Designing a nanobody against a DUF4327 family protein

The target is a DUF4327 family protein from Anthocerotibacteraceae.

Target sequence: MIQAVRFTLAEISNEARHFVERGRVARHQPLVMLAPFYSAAEWSGITQELICHDFCLHDPVCDLVAQEDWPND

Starting nanobody, numbered sequentially along the chain: QVQLQESGGGLVQPGGSLRLSCAASGRTDNTIASSWFRQAPGKEREFVATAFADSGSTFYADSVQGRFTVSRDNAKNTVYLQMNSLKPEDTAVYYCAIGIRYSESRREAYWGQGTQVTVSS

Folding the sequences together gives this model.
């Protein structure tokens, strides 16, 4: 059996934000664009956590990261 | 630090086949995944397929499941996409992507320039 790597939603959001800030993915692109960055075990953990929080892989990245407070209150 | 050279694109009739190649060179240690994406004019970039290095497992978009096969040749540092039963809607620029882990906390993906696939009726 494959040992899934556990991720929290906060960890996934932080990593996605980092990829957006570095220009590796765009906010409008689907979450599945993250797949090249992870191993099978990691991707399994990420997808399980996303499903538990009612995200799907076709959802845009901005849905995941848009809930962050911005410094310009 | 990683160079990707895509090849195999071209013009093909509906129902035909093509095999795309993506040769990777440079520092490819710790490759974690090799993926294909595509983008048709006026559409968003679309996931096609991934081959994971750690388990040899694969993952496909529903639209290509059963028609496309992704595979890797580790000796050549090359990932392939075998495309069978091609349809006009498969027309797009196909992009190869390779994920590399440089450290526990640093991951990068490298992208090719793309290769055009045209399926004309």
């Amino acid at each position: 059996m494959i040992q899934a790597v556990r991720f929290t939603l906060a960890e996934i959001s932080n990593e996605a934000r980092h990829f957006v800030e570095r220009g590796r993915v765009a906010r409008h692109q689907p979450l599945v664009m993250l797949a090249p960055f992870y191993s099978a075990a990691e991707w399994s953990g990420i997808t399980q956590e996303l499903i538990c929080h009612d995200f799907c892989l076709h959802d845009p990245v901005c849905d995941l990261v848009a809930q962050e407070d911005w410094p310009n209150d | 630090q990683v160079q990707l050279q895509e090849s195999g694109g071209g013009l093909v009739q509906p129902g035909g086949s093509l095999r795309l190649s993506c040769a990777a060179s440079g520092r490819t240690d710790n490759t974690i995944a090799s993926s294909w994406f595509r983008q048709a004019p006026g559409k968003e970039r679309e996931f096609v397929a991934t081959a994971f290095a750690d388990s040899g497992s694969t993952f496909y978009a529903d639209s290509v499941q059963g028609r496309f096969t992704v595979s890797r040749d580790n000796a050549k540092n090359t990932v392939y996409l075998q495309m069978n039963s091609l349809k006009p809607e498969d027309t797009a620029v196909y992009y190869c992507a390779i994920g590399i882990r440089y450290s526990e906390s640093r991951r990068e993906a490298y992208w090719g320039q793309g290769t055009q696939v045209t399926v004309s009726s």

Every structure and change in binding described here is a computer prediction, not a measurement.

Problem: What does F52M/D54S, in the binder's CDR2, do to the starting design?

Solution: Predicted binding is far weaker, and the mutant has no reliable pose. In the parent sequence, F52 rests against target S39, A40 and W43, while D54 hydrogen-bonds to the target A40 backbone. Either change could be responsible.

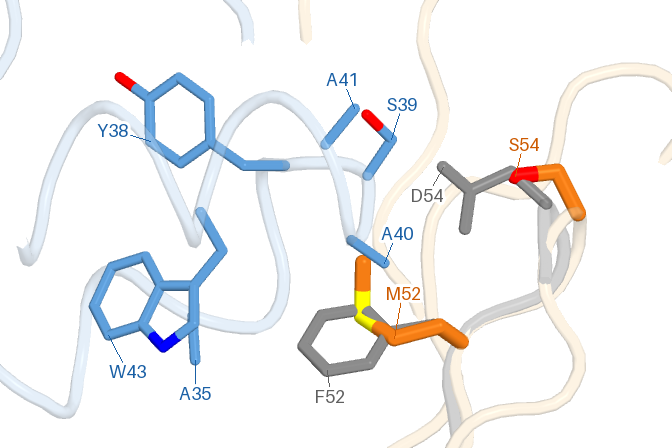
F52M/D54S overlaid on the parent pose near target S39, A40 and W43, with old side chains gray, new ones orange and target residues blue. Only one of the repeated predictions is pictured each time, with dashes for its possible hydrogen bonds; the description keeps to bonds found in a majority of the models.

Problem: What if R101V/E108F replaces charged CDR3 residues with hydrophobic ones?

Solution: The predicted effect is about neutral, so the parent sequence stays. Salt bridges from R101 to target E42 and from E108 to target R22 and R24 disappear. F108 lies against R24 instead, and binder R106 no longer sits near the like-charged target R22, so gains may offset losses.

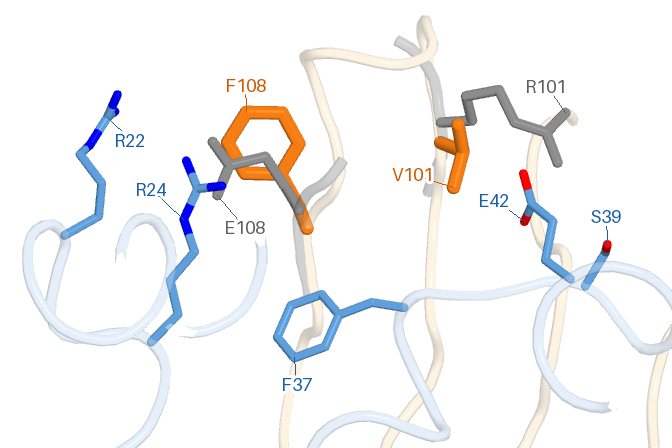
R101V/E108F with target R22, R24 and E42.

Problem: How does I32F/D54L, spanning CDR1 and CDR2, fare?

Solution: The predicted effect is strongly negative, and no convincing complex forms. Binder I32 normally meets target F37 and Y38. A ring may fit poorly there, and leucine lacks the hydrogen-bonding carboxylate of D54, but these possibilities cannot be separated.

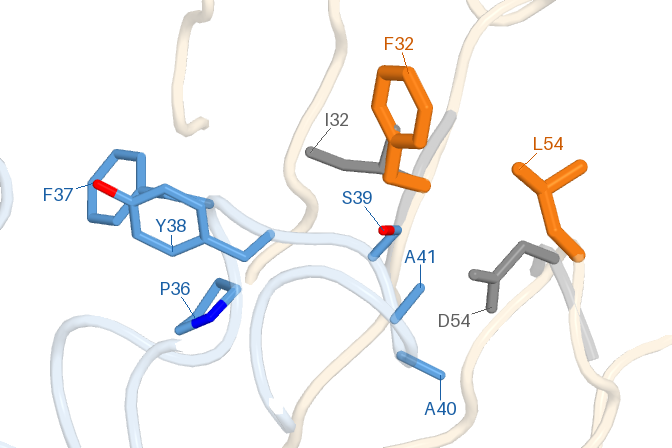
I32F/D54L overlaid on the parent pose near target F37, Y38 and A40.

Problem: What follows from E108D/A109R in CDR3?

Solution: Predicted binding is stronger, and this mutant becomes the parent sequence. D108 gives up the salt bridge to target R22 but keeps that to R24. Where alanine touched only target F37, R109 also reaches P36 and hydrogen-bonds to the R24 backbone. Framework E44 gains a hydrogen bond to target H28. Arginine's reach plausibly helps, although neither substitution is tested alone.

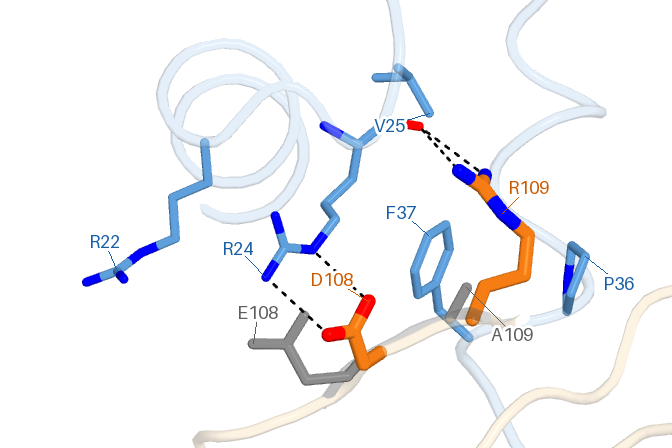
E108D/A109R with target R22, R24, P36 and F37.

Problem: Does F59V, a smaller side chain in CDR2, make a difference?

Solution: The predicted effect is negative. F59 covers target V32, W43 and L57, whereas valine holds no lasting contact. In this parent sequence, the lost hydrophobic packing probably matters.

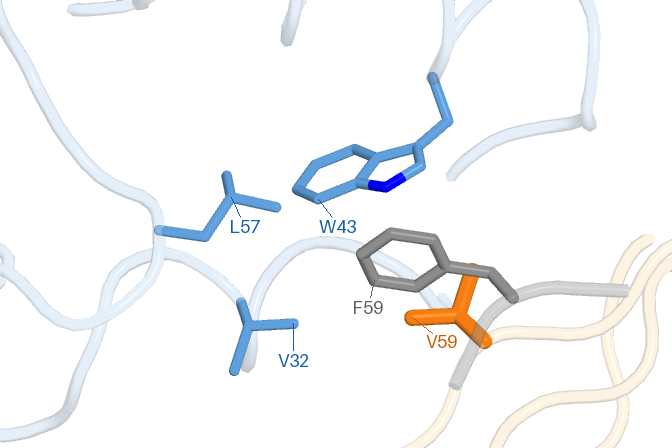
F59V with target V32, W43 and L57.

Problem: What about I32L/Y102L, in CDR1 and CDR3?

Solution: Stronger binding is predicted, and both substitutions are carried forward. Binder residue 32 shifts from target F37 and Y38 to Y38 and S39, while residue 102 has no stable contact before or after. Leucine's shape may suit position 32, but the contacts do not clearly explain the gain.

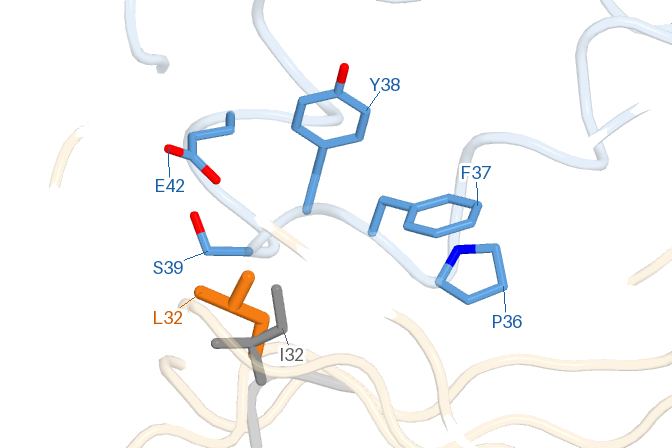
I32L with target F37, Y38 and S39.

Problem: How does the complex respond to D108E/R109Q in CDR3?

Solution: Predicted binding is much weaker. E108 still forms a salt bridge with target R24 but no longer nestles against it. Q109 still touches target F37 but loses the hydrogen bond to the R24 backbone. The close fit around R24 may therefore matter beyond simple charge pairing.

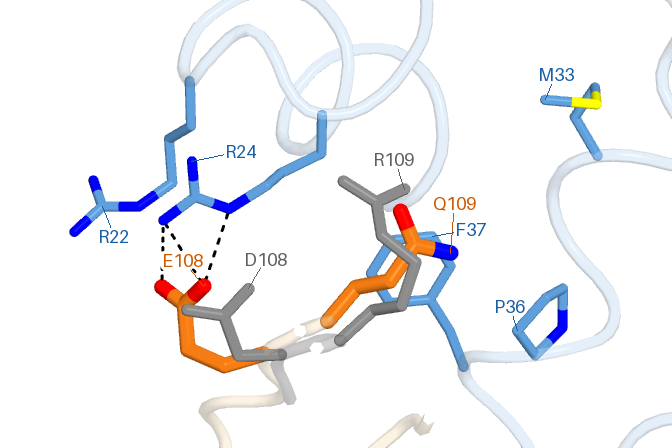
D108E/R109Q with target R24 and F37.

Problem: What happens with D54Y/R109G, in CDR2 and CDR3?

Solution: There is a large negative predicted effect. In the current parent sequence, D54 hydrogen-bonds to the backbone of target A40 and A41, but tyrosine finds no steady partner. G109 hydrogen-bonds to target R24 through its own backbone, yet has no side chain to cover target F37. Both losses could contribute.

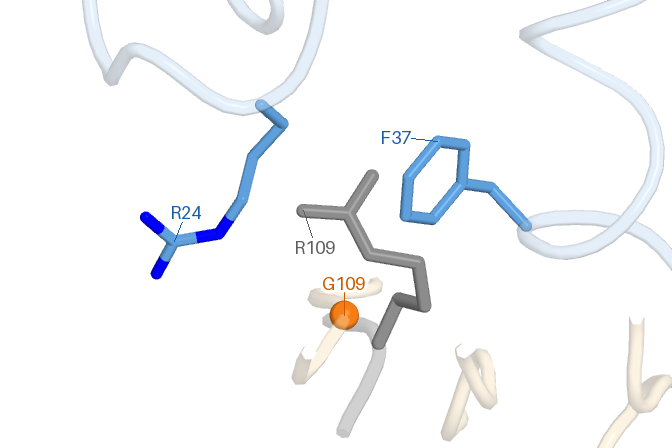
R109G with target R24 and F37.

Problem: What does F52R alone do in CDR2?

Solution: Far weaker binding is predicted, with no dependable pose. F52 sits among target Y38, S39, A40 and W43. A flexible, charged arginine is presumably a poor replacement for a flat nonpolar ring in this aromatic neighborhood.

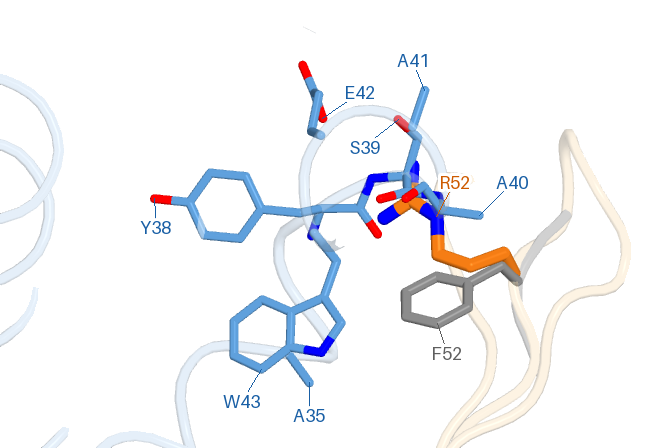
F52R overlaid on the parent pose near target Y38, S39, A40 and W43.

Problem: Where does L32N/G99N, placing asparagines in CDR1 and CDR3, lead?

Solution: The predicted effect is sharply negative. New contacts do appear: N32 hydrogen-bonds to the target F37 backbone, and N99 presses on target P36 and F37, where glycine only grazed P36. However, residue 32 leaves target S39, and binder R109 trades the backbone of target R24 for that of M33. Burying polar groups or displacing CDR3 may cost more than the new contacts return.

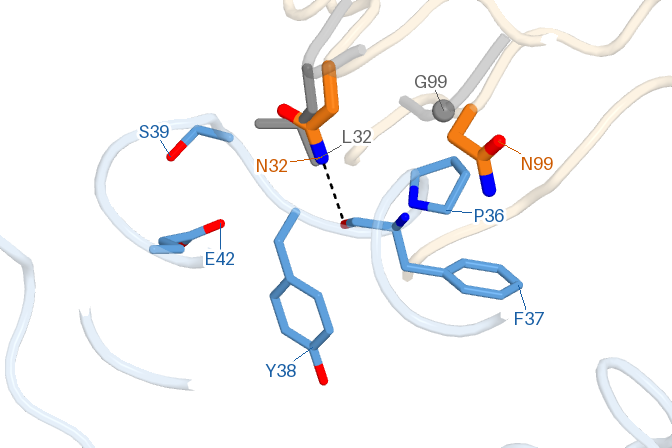
L32N/G99N with target P36, F37, Y38 and S39.

Problem: What comes of D54E, which keeps the charge in CDR2 but lengthens the side chain?

Solution: Predicted binding is weaker. Glutamate loses aspartate's contact with target S39 and A40 and its hydrogen bonds to the A40 and A41 backbone. These last residues begin a helix, where exposed backbone NH groups often welcome a carboxylate. The extra carbon probably puts that group out of position.

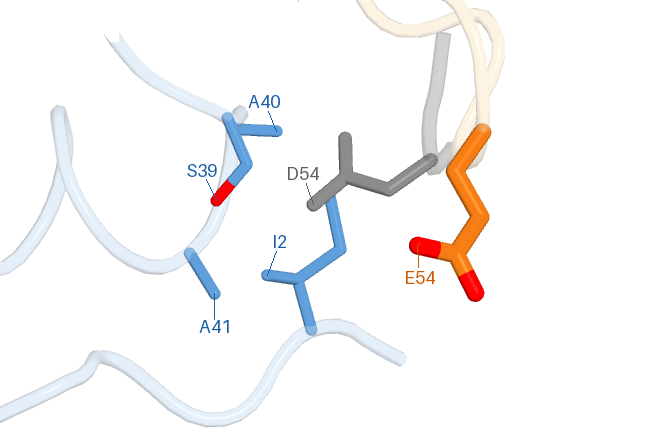
D54E with target S39, A40 and A41.

Problem: How does G99R/R107Q, moving an arginine within CDR3, turn out?

Solution: Binding is predicted to be much weaker, and the pose becomes uncertain. R107 forms salt bridges with target E15 and E42, lies along target F37 and Y38, and hydrogen-bonds to that F37's backbone. Neutral glutamine cannot make salt bridges, and R99 may also crowd target P36.

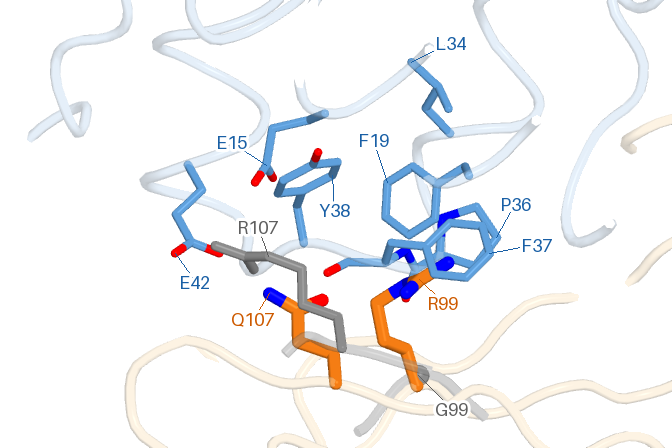
G99R/R107Q overlaid on the parent pose near target E15, P36, F37, Y38 and E42.

Problem: What results from F59V/E104G, in CDR2 and CDR3?

Solution: The predicted effect is positive, making this the new parent sequence. V59 only brushes target V32 and W43, and residue 104 has no persistent contact in either form. Elsewhere, binder F47 gains contact with target P36, and F52 with target A35. F59V alone was unfavorable in an earlier parent sequence, so E104G or the intervening substitutions may make the difference, perhaps by letting the binder settle differently.

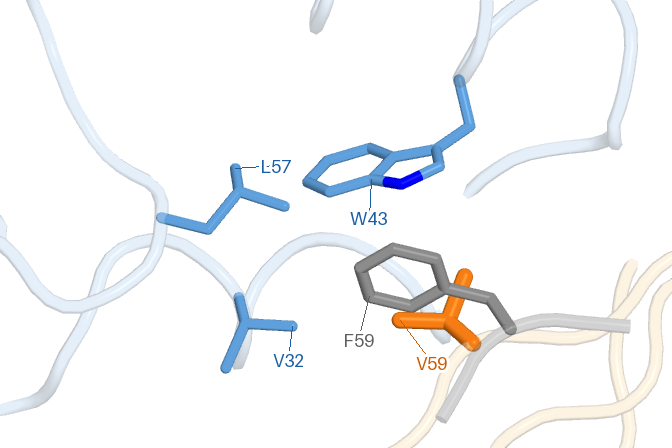
F59V with target V32, W43 and L57.

Problem: What is the effect of R107I/R109I in CDR3?

Solution: Predicted binding becomes far weaker, leaving no trustworthy pose. Isoleucine is hydrophobic, but its side chain can reproduce neither R107's salt bridges to target E15 and E42 nor R109's hydrogen bond to the target R24 backbone. Nonpolar packing alone seems insufficient for this pair.

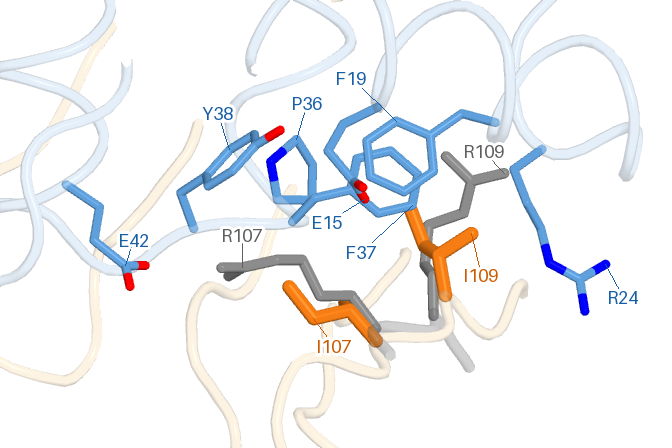
R107I/R109I overlaid on the parent pose near target E15, R24, F37 and E42.

Problem: What does a larger side chain in CDR2, S55Y, bring?

Solution: Predicted binding is stronger, and the substitution is kept. Serine touches only target I2. Tyrosine spreads across target M1, I2 and A40 and hydrogen-bonds to the Q3 backbone. Its ring and hydroxyl appear to extend the interface along the target's N-terminus.

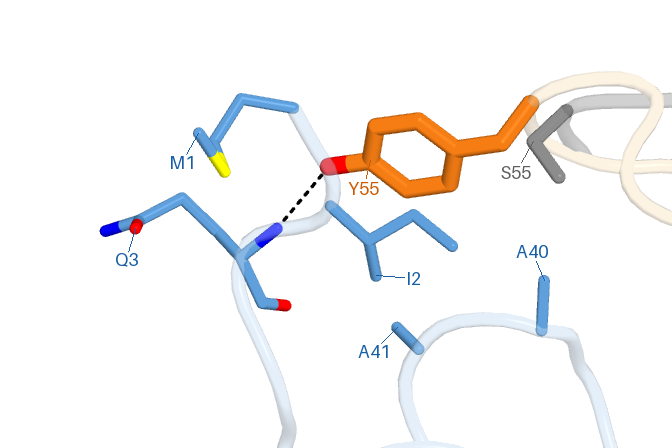
S55Y with target M1, I2, Q3 and A40.

Problem: How does F52K/S57N in CDR2 compare?

Solution: The predicted effect is heavily negative, with no well-defined pose. Binder S57 barely reaches target I2 and A40, whereas F52 contacts target A35, Y38, S39, A40 and W43. Given the F52R result, lysine is the likelier cause, though S57N is not tested separately.

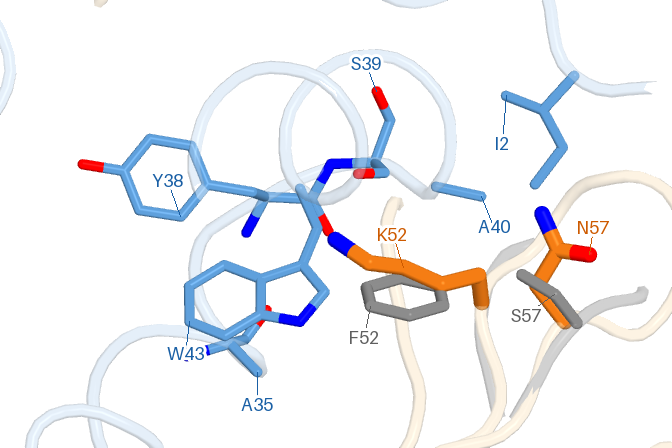
F52K/S57N overlaid on the parent pose near target I2, A35, Y38, A40 and W43.

The best design carries I32L/S55Y/F59V/Y102L/E104G/E108D/A109R, with a confidently modelled interface and much stronger predicted binding than the start.

Final sequence: QVQLQESGGGLVQPGGSLRLSCAASGRTDNTLASSWFRQAPGKEREFVATAFADYGSTVYADSVQGRFTVSRDNAKNTVYLQMNSLKPEDTAVYYCAIGIRLSGSRRDRYWGQGTQVTVSS

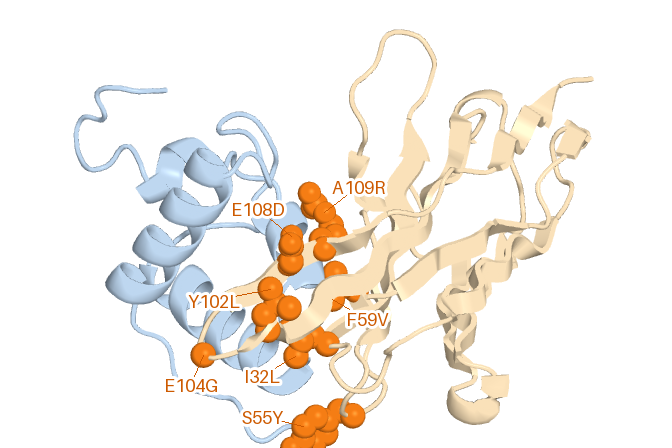
The final complex, with the target pale blue, the binder pale orange and side chains that differ from the start shown as orange spheres.

The predictions favor a binder that covers the target from V32 to W43 with nonpolar side chains and adds well-placed polar bonds. In CDR2, they favor phenylalanine at 52 against target Y38 and W43, aspartate at 54 for the A40 and A41 backbone, and tyrosine at 55 along the N-terminus. Binder L32 meets target Y38, while framework F37 and F47 cover target V32, M33 and P36. In CDR3, the favored arrangement has arginine at 107 reaching target E15 and E42, with aspartate at 108 and arginine at 109 holding target R24, although these preferences rest on paired substitutions.

The clearest things to avoid are a positive charge at binder position 52 and a longer acid at 54. Mutants that replace R107 or R109, or enlarge G99, also have weaker predicted binding, always alongside another substitution. Valine at 59 appears to depend on the surrounding sequence.